# Shaping a nanobody against a helix-turn-helix protein

Our target is a Cro/C1-type helix-turn-helix DNA-binding protein from Lacibacter.

Here is its sequence: MKSKEEIIEIEIAEIDLYIINKARELRVARRMSQLKLSIALNLAEGAVSKIENPKQRAKYNIRHINLLAKALKCNPADLLPPKPLKNDVIRAKLKITRNPKDRKGEPNYVVISKVPVKNHD

And here is our starting nanobody, numbered sequentially along the chain: EVQLQESGGGLVQAGGSLRLSCAASGRTSRIALMGWFRQAPGKEREFVAEIDWIDGDTYYADSVKGRFTISRDNAKNTVYLQMNSLKPEDTAVYYCAALRIGRTITEYWGQGTQVTVSS

In silico complex, binder last:
Amino acid sequence: MKSKEEIIEIEIAEIDLYIINKARELRVARRMSQLKLSIALNLAEGAVSKIENPKQRAKYNIRHINLLAKALKCNPADLLPPKPLKNDVIRAKLKITRNPKDRKGEPNYVVISKVPVKNHD
Amino acid sequence: EVQLQESGGGLVQAGGSLRLSCAASGRTSRIALMGWFRQAPGKEREFVAEIDWIDGDTYYADSVKGRFTISRDNAKNTVYLQMNSLKPEDTAVYYCAALRIGRTITEYWGQGTQVTVSS
């Protein structure tokens, strides 16, 4: 295990990955901890931590979009892509890094590749 | 877009006080945070203080806690930095910053105002 960078591969719907990343971006921008956001969403204290961990199966559902918008003081549309995303389900490679200036010590996840998988009717 | 106009910098003796102002104009309706950063000669720009524009929560660097106070006036779209008990190490160019939140997150910066604290 490397202390600075790790690459992982996950299978996820592209829209779920988009929403998770956008919500995280807004949370960090507002200096809000994962715990504080979990509480603001009226979820279990570890819920946002699990959702933001790409190794976990947790994700936001559609009800959560409205709750996120309230908690993050944004419009629901700010959490959604402006146009349809290219893919349905993807196999994504993510680079995990830790920013020494990050006050929370939370890892940063950057998508480095996406490959479509599993076409569904 | 968003323009930031700083004022209030100058020369002050150690132990003195100074008040910085930053007025925001343009598309200000989606500003989420406003605050101050500073850059001393030969050093990287560092965080000083921020205020959440909507709920008024404040955040301070450890080096200024108890000495500096950030506040806002919503009617004027203006943020203030009251700097008390100034030390020579507070000498820097002070930059106003604003974070605007929409589908993208955009940072805006003022041109800076010099603060010089003499011993």

Nothing here is measured; every structure and outcome is a computed prediction.

## Step 1: A32G

We begin in the binder's CDR1 with A32G, where alanine just grazes target R30. The short version: likely better binding, so we keep it.

Glycine also only grazes that arginine, but neighbouring binder L33 now rests against it. Removing the methyl group may let the loop settle closer.

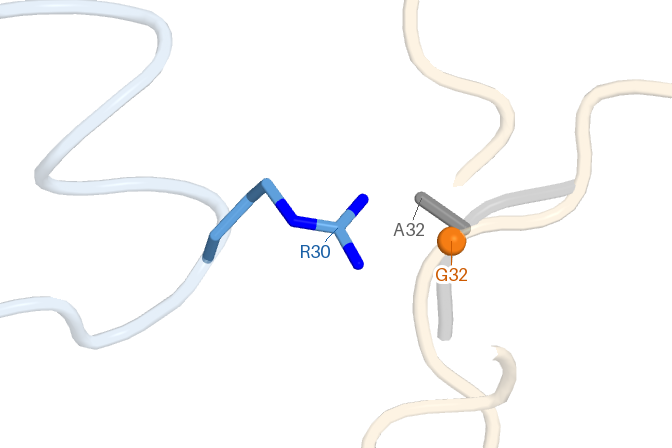
Here is A32G beside target R30, with the old side chain gray, the new one orange and the target's residues blue. These views use one predicted model apiece and draw its polar contacts as dashes; the text counts only contacts that most of the models share.

## Step 2: R30Y/G32D/I101M/G102R

Binder R30 forms a salt bridge with target D78, and G32 brushes target R30. In CDR3, I101 leans on target A29, while G102 skims target L26 and D78. Changing all four likely makes a looser binder than the running best.

M101 reaches target L26, A29 and R30, and R102 meets target D78, but Y30 loses the bridge and D32 makes little contact. The lost charge pair may outweigh the gains, though we cannot separate the changes here.

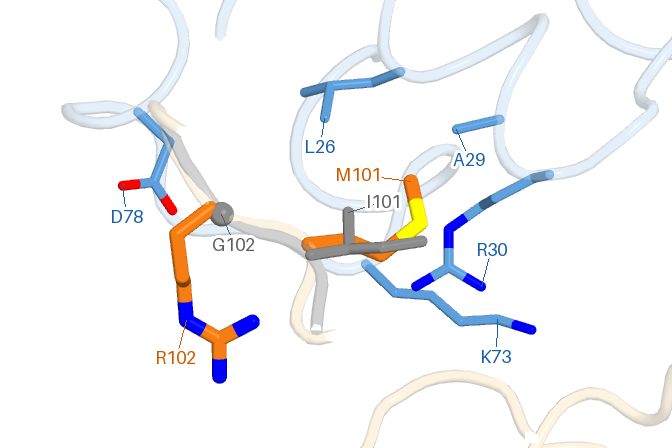
I101M and G102R appear with target L26, A29, R30 and D78.

## Step 3: I54D

In CDR2, binder I54 lies against target K73. Should I54D be adopted, we expect the target to be held about equally tightly, so isoleucine stays.

Aspartate keeps that contact and adds a salt bridge to target R30. Perhaps the cost of stripping water from the charges cancels the benefit.

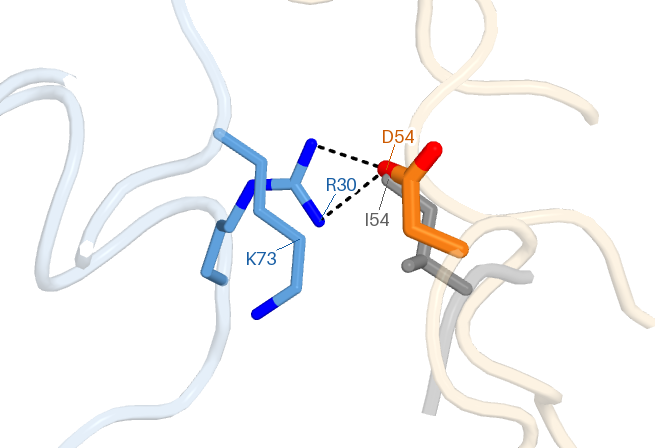
I54D is shown with target R30 and K73.

## Step 4: I54S

Now serine replaces that same isoleucine against target K73. The short version for I54S: likely no change, and the running best stands.

Serine still touches K73 and hydrogen-bonds to target R30. Apparently this position does not need a hydrophobic side chain.

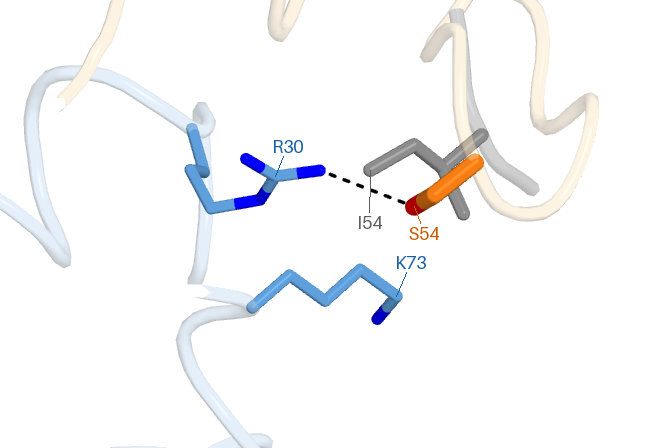
I54S is shown with target R30 and K73.

## Step 5: G32A/I54D/R100S/I105V

Binder G32 grazes target R30, and I54 meets target K73. In CDR3, R100 has no lasting partner, while I105 covers target E25, L26 and A29. These changes likely make a much looser binder than the running best.

D54 bridges to target R30, but V105 no longer reaches target L26, and binder R103 loses its packing against target D78. A32 still only grazes, and S100 stays free. No single change can take the blame.

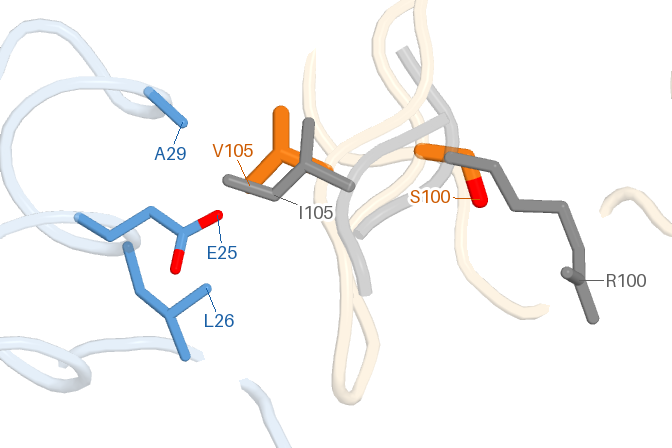
I105V and R100S appear with target E25, L26 and A29.

## Step 6: I105R

Binder I105 sits on the target helix carrying E25, L26 and A29. Should I105R be adopted, the predicted hold is far weaker, so we leave it.

The model finds no reliable binding arrangement. You might expect arginine to pair with E25, but this patch probably prefers a compact, nonpolar side chain.

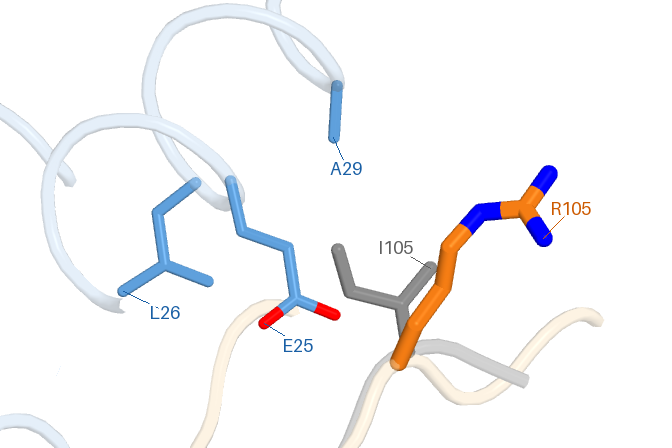
I105R is shown with target E25, L26 and A29.

## Step 7: I54D/G102A/I105V/T106K

Again, binder I54 touches target K73 and I105 covers the helix. G102 skims target L26 and D78, and T106 has no steady partner. The short version for this set: likely better binding. All four go forward.

D54 bridges to target R30, and binder I101 gains contact there too, while framework F47 leaves target R31. V105 keeps target E25 and A29, A102 still skims, and K106 stays free. Step 5 also contains I54D/I105V, so the accompanying changes seem to matter, but the contacts don't tell us which.

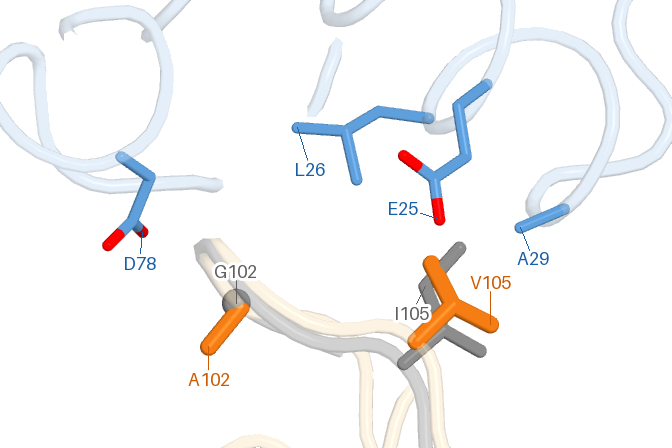
I105V and G102A appear with target E25, L26, A29 and D78.

## Step 8: S29D

Binder S29, in CDR1, makes no lasting contact. S29D likely leaves the binder neither tighter nor looser than the running best, and we keep serine.

Aspartate finds no partner either, presumably lying too far away to matter.

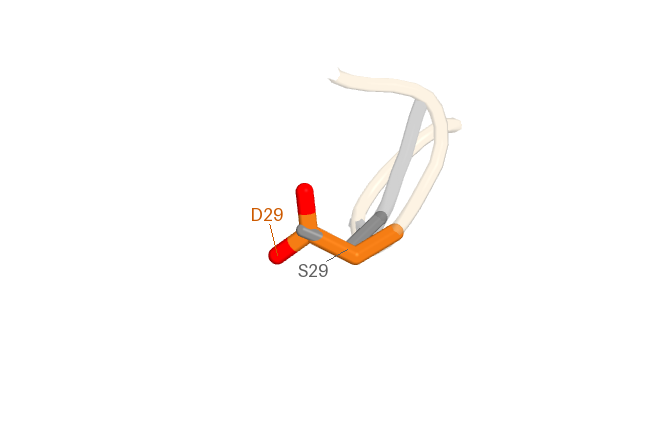
S29D is shown with no target residue near enough to draw.

## Step 9: R103V

Binder R103, in CDR3, hydrogen-bonds through its backbone to target K22 and D78. It also bonds to the backbone of target A77 and L80, and rests against D78 and P82. Should R103V be adopted, we expect a far weaker hold. Arginine stays.

No convincing complex emerges. Valine lacks arginine's reach and side-chain hydrogen-bond donors, so we have probably removed an anchor.

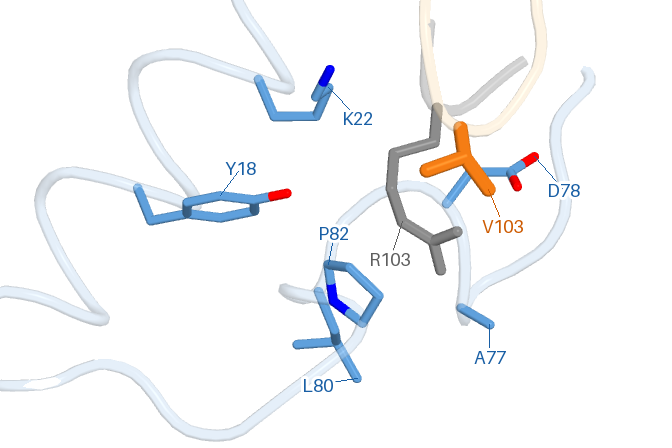
R103V appears with target K22, A77, D78, L80 and P82.

## Step 10: R30Y

Now we change only binder R30, the salt-bridge partner of target D78. The short version for R30Y: likely worse binding.

Tyrosine hydrogen-bonds to target N75 instead. Binder D55 also loses its bridge to target K73, and R103 its backbone bond to target D78. The original charge pair may steady those other contacts.

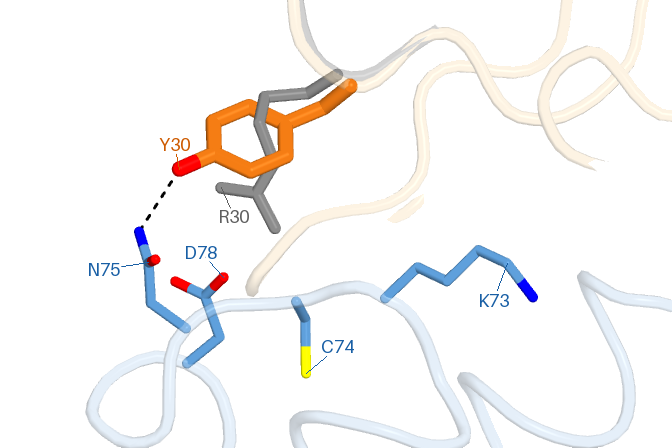
R30Y appears with target K73, N75 and D78.

## Step 11: G32W

Binder G32 only brushes target R30. G32W likely makes a looser binder than the running best.

Tryptophan presses against target L26, A29 and R30 and bonds to the backbone of L72 and K73. But the binder shifts, and despite further new contacts, its D54 loses both partners and L33 leaves target R31. The bulk seems to displace a better arrangement.

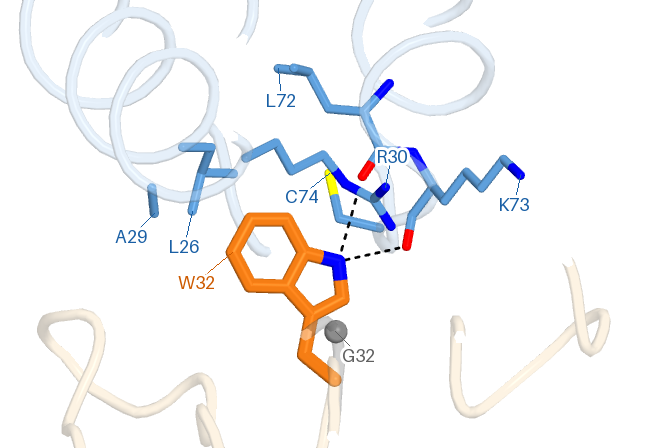
G32W appears with target L26, A29, R30, L72 and K73.

## Step 12: L33M

Next door, binder L33 rests on target R31. Should L33M be adopted, we expect the target to be held more tightly, so we carry it forward.

Methionine touches both target R30 and R31, and binder F47 returns to R31. A longer, flexible chain probably fits better along the arginines' nonpolar stems.

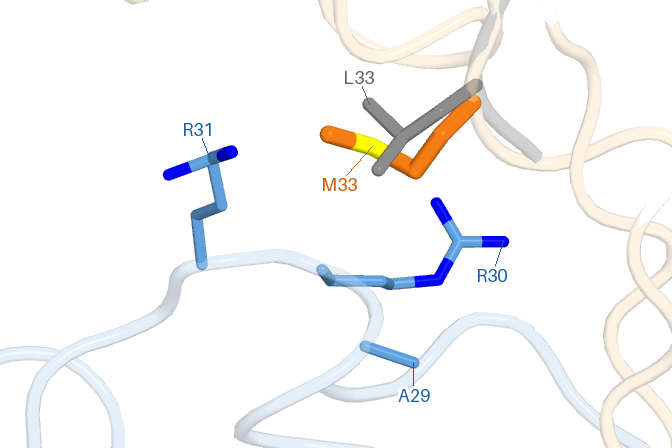
L33M is shown with target A29, R30 and R31.

## Step 13: D52Q

In CDR2, binder D52 forms a salt bridge with target R30. The short version for D52Q: likely much worse binding.

Glutamine merely grazes target R30 and R31. Binder M33 and F47 lose R31, and D55 loses its packing against target K73. That suggests the charge pair organizes this whole region.

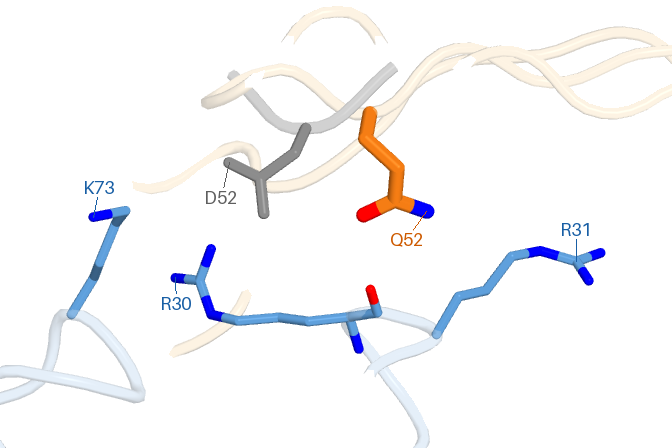
D52Q is shown with target R30, R31 and K73.

## Step 14: A102F

Binder A102 lightly touches target L26 and D78. A102F likely makes a far looser binder than the running best.

The ring adds no real contact, while binder R103 loses its backbone bond and packing with D78. Bulk here probably disturbs the neighbouring anchor.

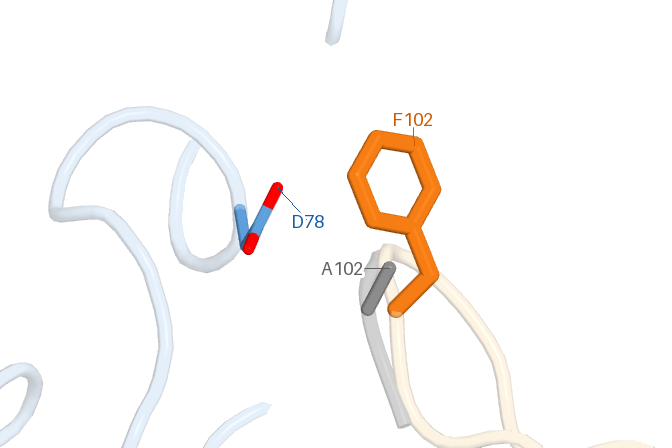
A102F is shown beside target D78.

## Step 15: G32Y/M33K/Y59E/V105R

Binder G32 grazes target R30, M33 spans target R30 and R31, Y59 leans on R31, and V105 meets target E25 and A29. Should this set be adopted, the predicted hold is far weaker.

The binder cannot be placed with confidence. Arginine at 105 does that alone in step 6, making it a suspect, though the others may contribute.

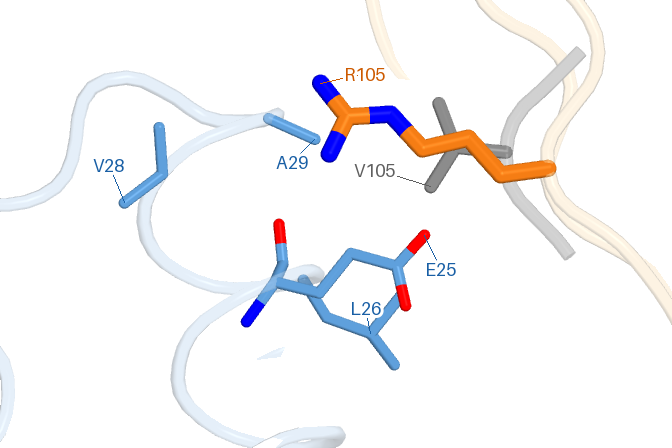
V105R is laid onto the earlier design's pose, beside target E25, L26, V28 and A29.

## Step 16: E50D/D54S/D55S/Y59I

In CDR2, binder E50, D54 and D55 form salt bridges with target R31, R30 and K73 respectively, and Y59 rests on R31. The short version for this set: likely worse binding.

D50 and I59 preserve the R31 contacts, but both serines give up their bridges, and S55 loses steady contact altogether. Less negative charge against this basic patch is a plausible cause, though no change is isolated.

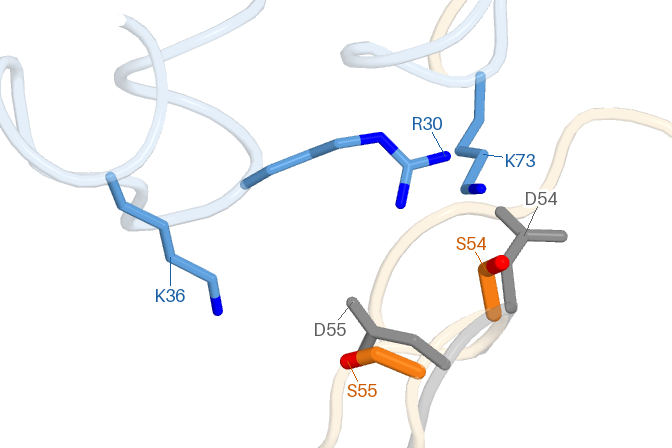
D54S and D55S appear with target R30, K36 and K73.

## Step 17: M33N

Binder M33 lies along target R30 and R31. M33N likely makes a far looser binder than the running best, so methionine stays.

Asparagine hydrogen-bonds to the backbone of target A29 but no longer rests on either arginine. One polar bond apparently cannot replace that nonpolar cover.

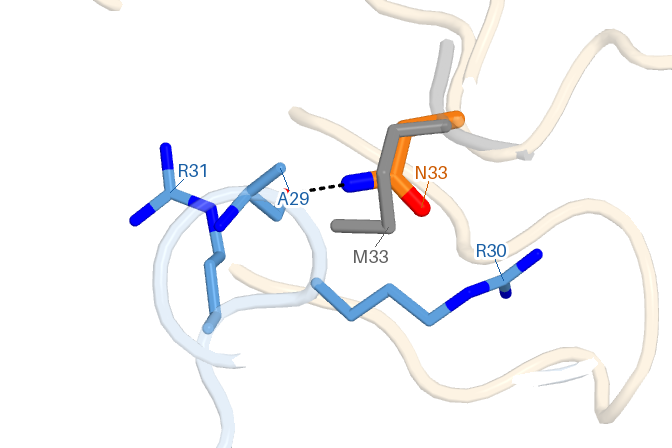
M33N is shown with target A29, R30 and R31.

## What this target wants

Our overall best carries A32G/L33M/I54D/G102A/I105V/T106K. It is predicted to bind far better than the start, with moderate confidence in the modelled interface.

Here is its sequence: EVQLQESGGGLVQAGGSLRLSCAASGRTSRIGMMGWFRQAPGKEREFVAEIDWDDGDTYYADSVKGRFTISRDNAKNTVYLQMNSLKPEDTAVYYCAALRIARTVKEYWGQGTQVTVSS

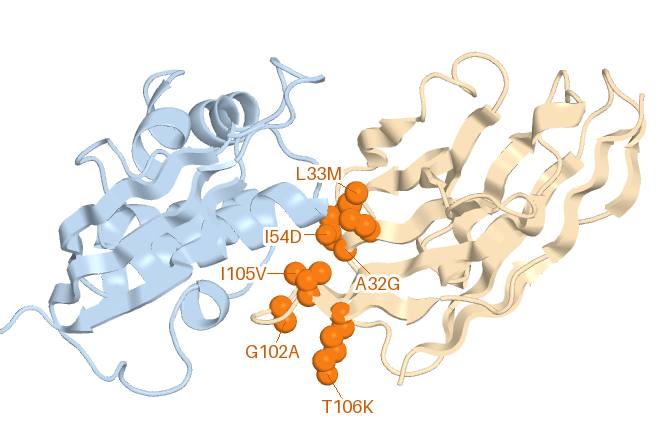
The whole complex shows the target pale blue, the binder pale orange and the side chains changed from the start as orange spheres.

So what do the predictions favor? First, arginines at binder positions 103 and 30: one to reach the target backbone at A77 and L80, the other to pair with target D78.

Second, they favor an acidic CDR2. Binder D52 against target R30 has the clearest support, while E50, D55 and D57 pair with target R31, K73 and K36. Position 54 is forgiving when changed alone.

Third, they favor nonpolar side chains around target E25 to R31: methionine at binder 33 and valine or isoleucine at 105, alongside the contacts of F47, Y59, L99 and I101.

Finally, they favor small residues at binder 32 and 102, with glycine preferred at 32. They argue against bulk at either spot, arginine at 105, asparagine at 33, and giving up the charges at 30, 52 or 103. Extra contacts seem to be worth little when they displace the ones this interface depends on.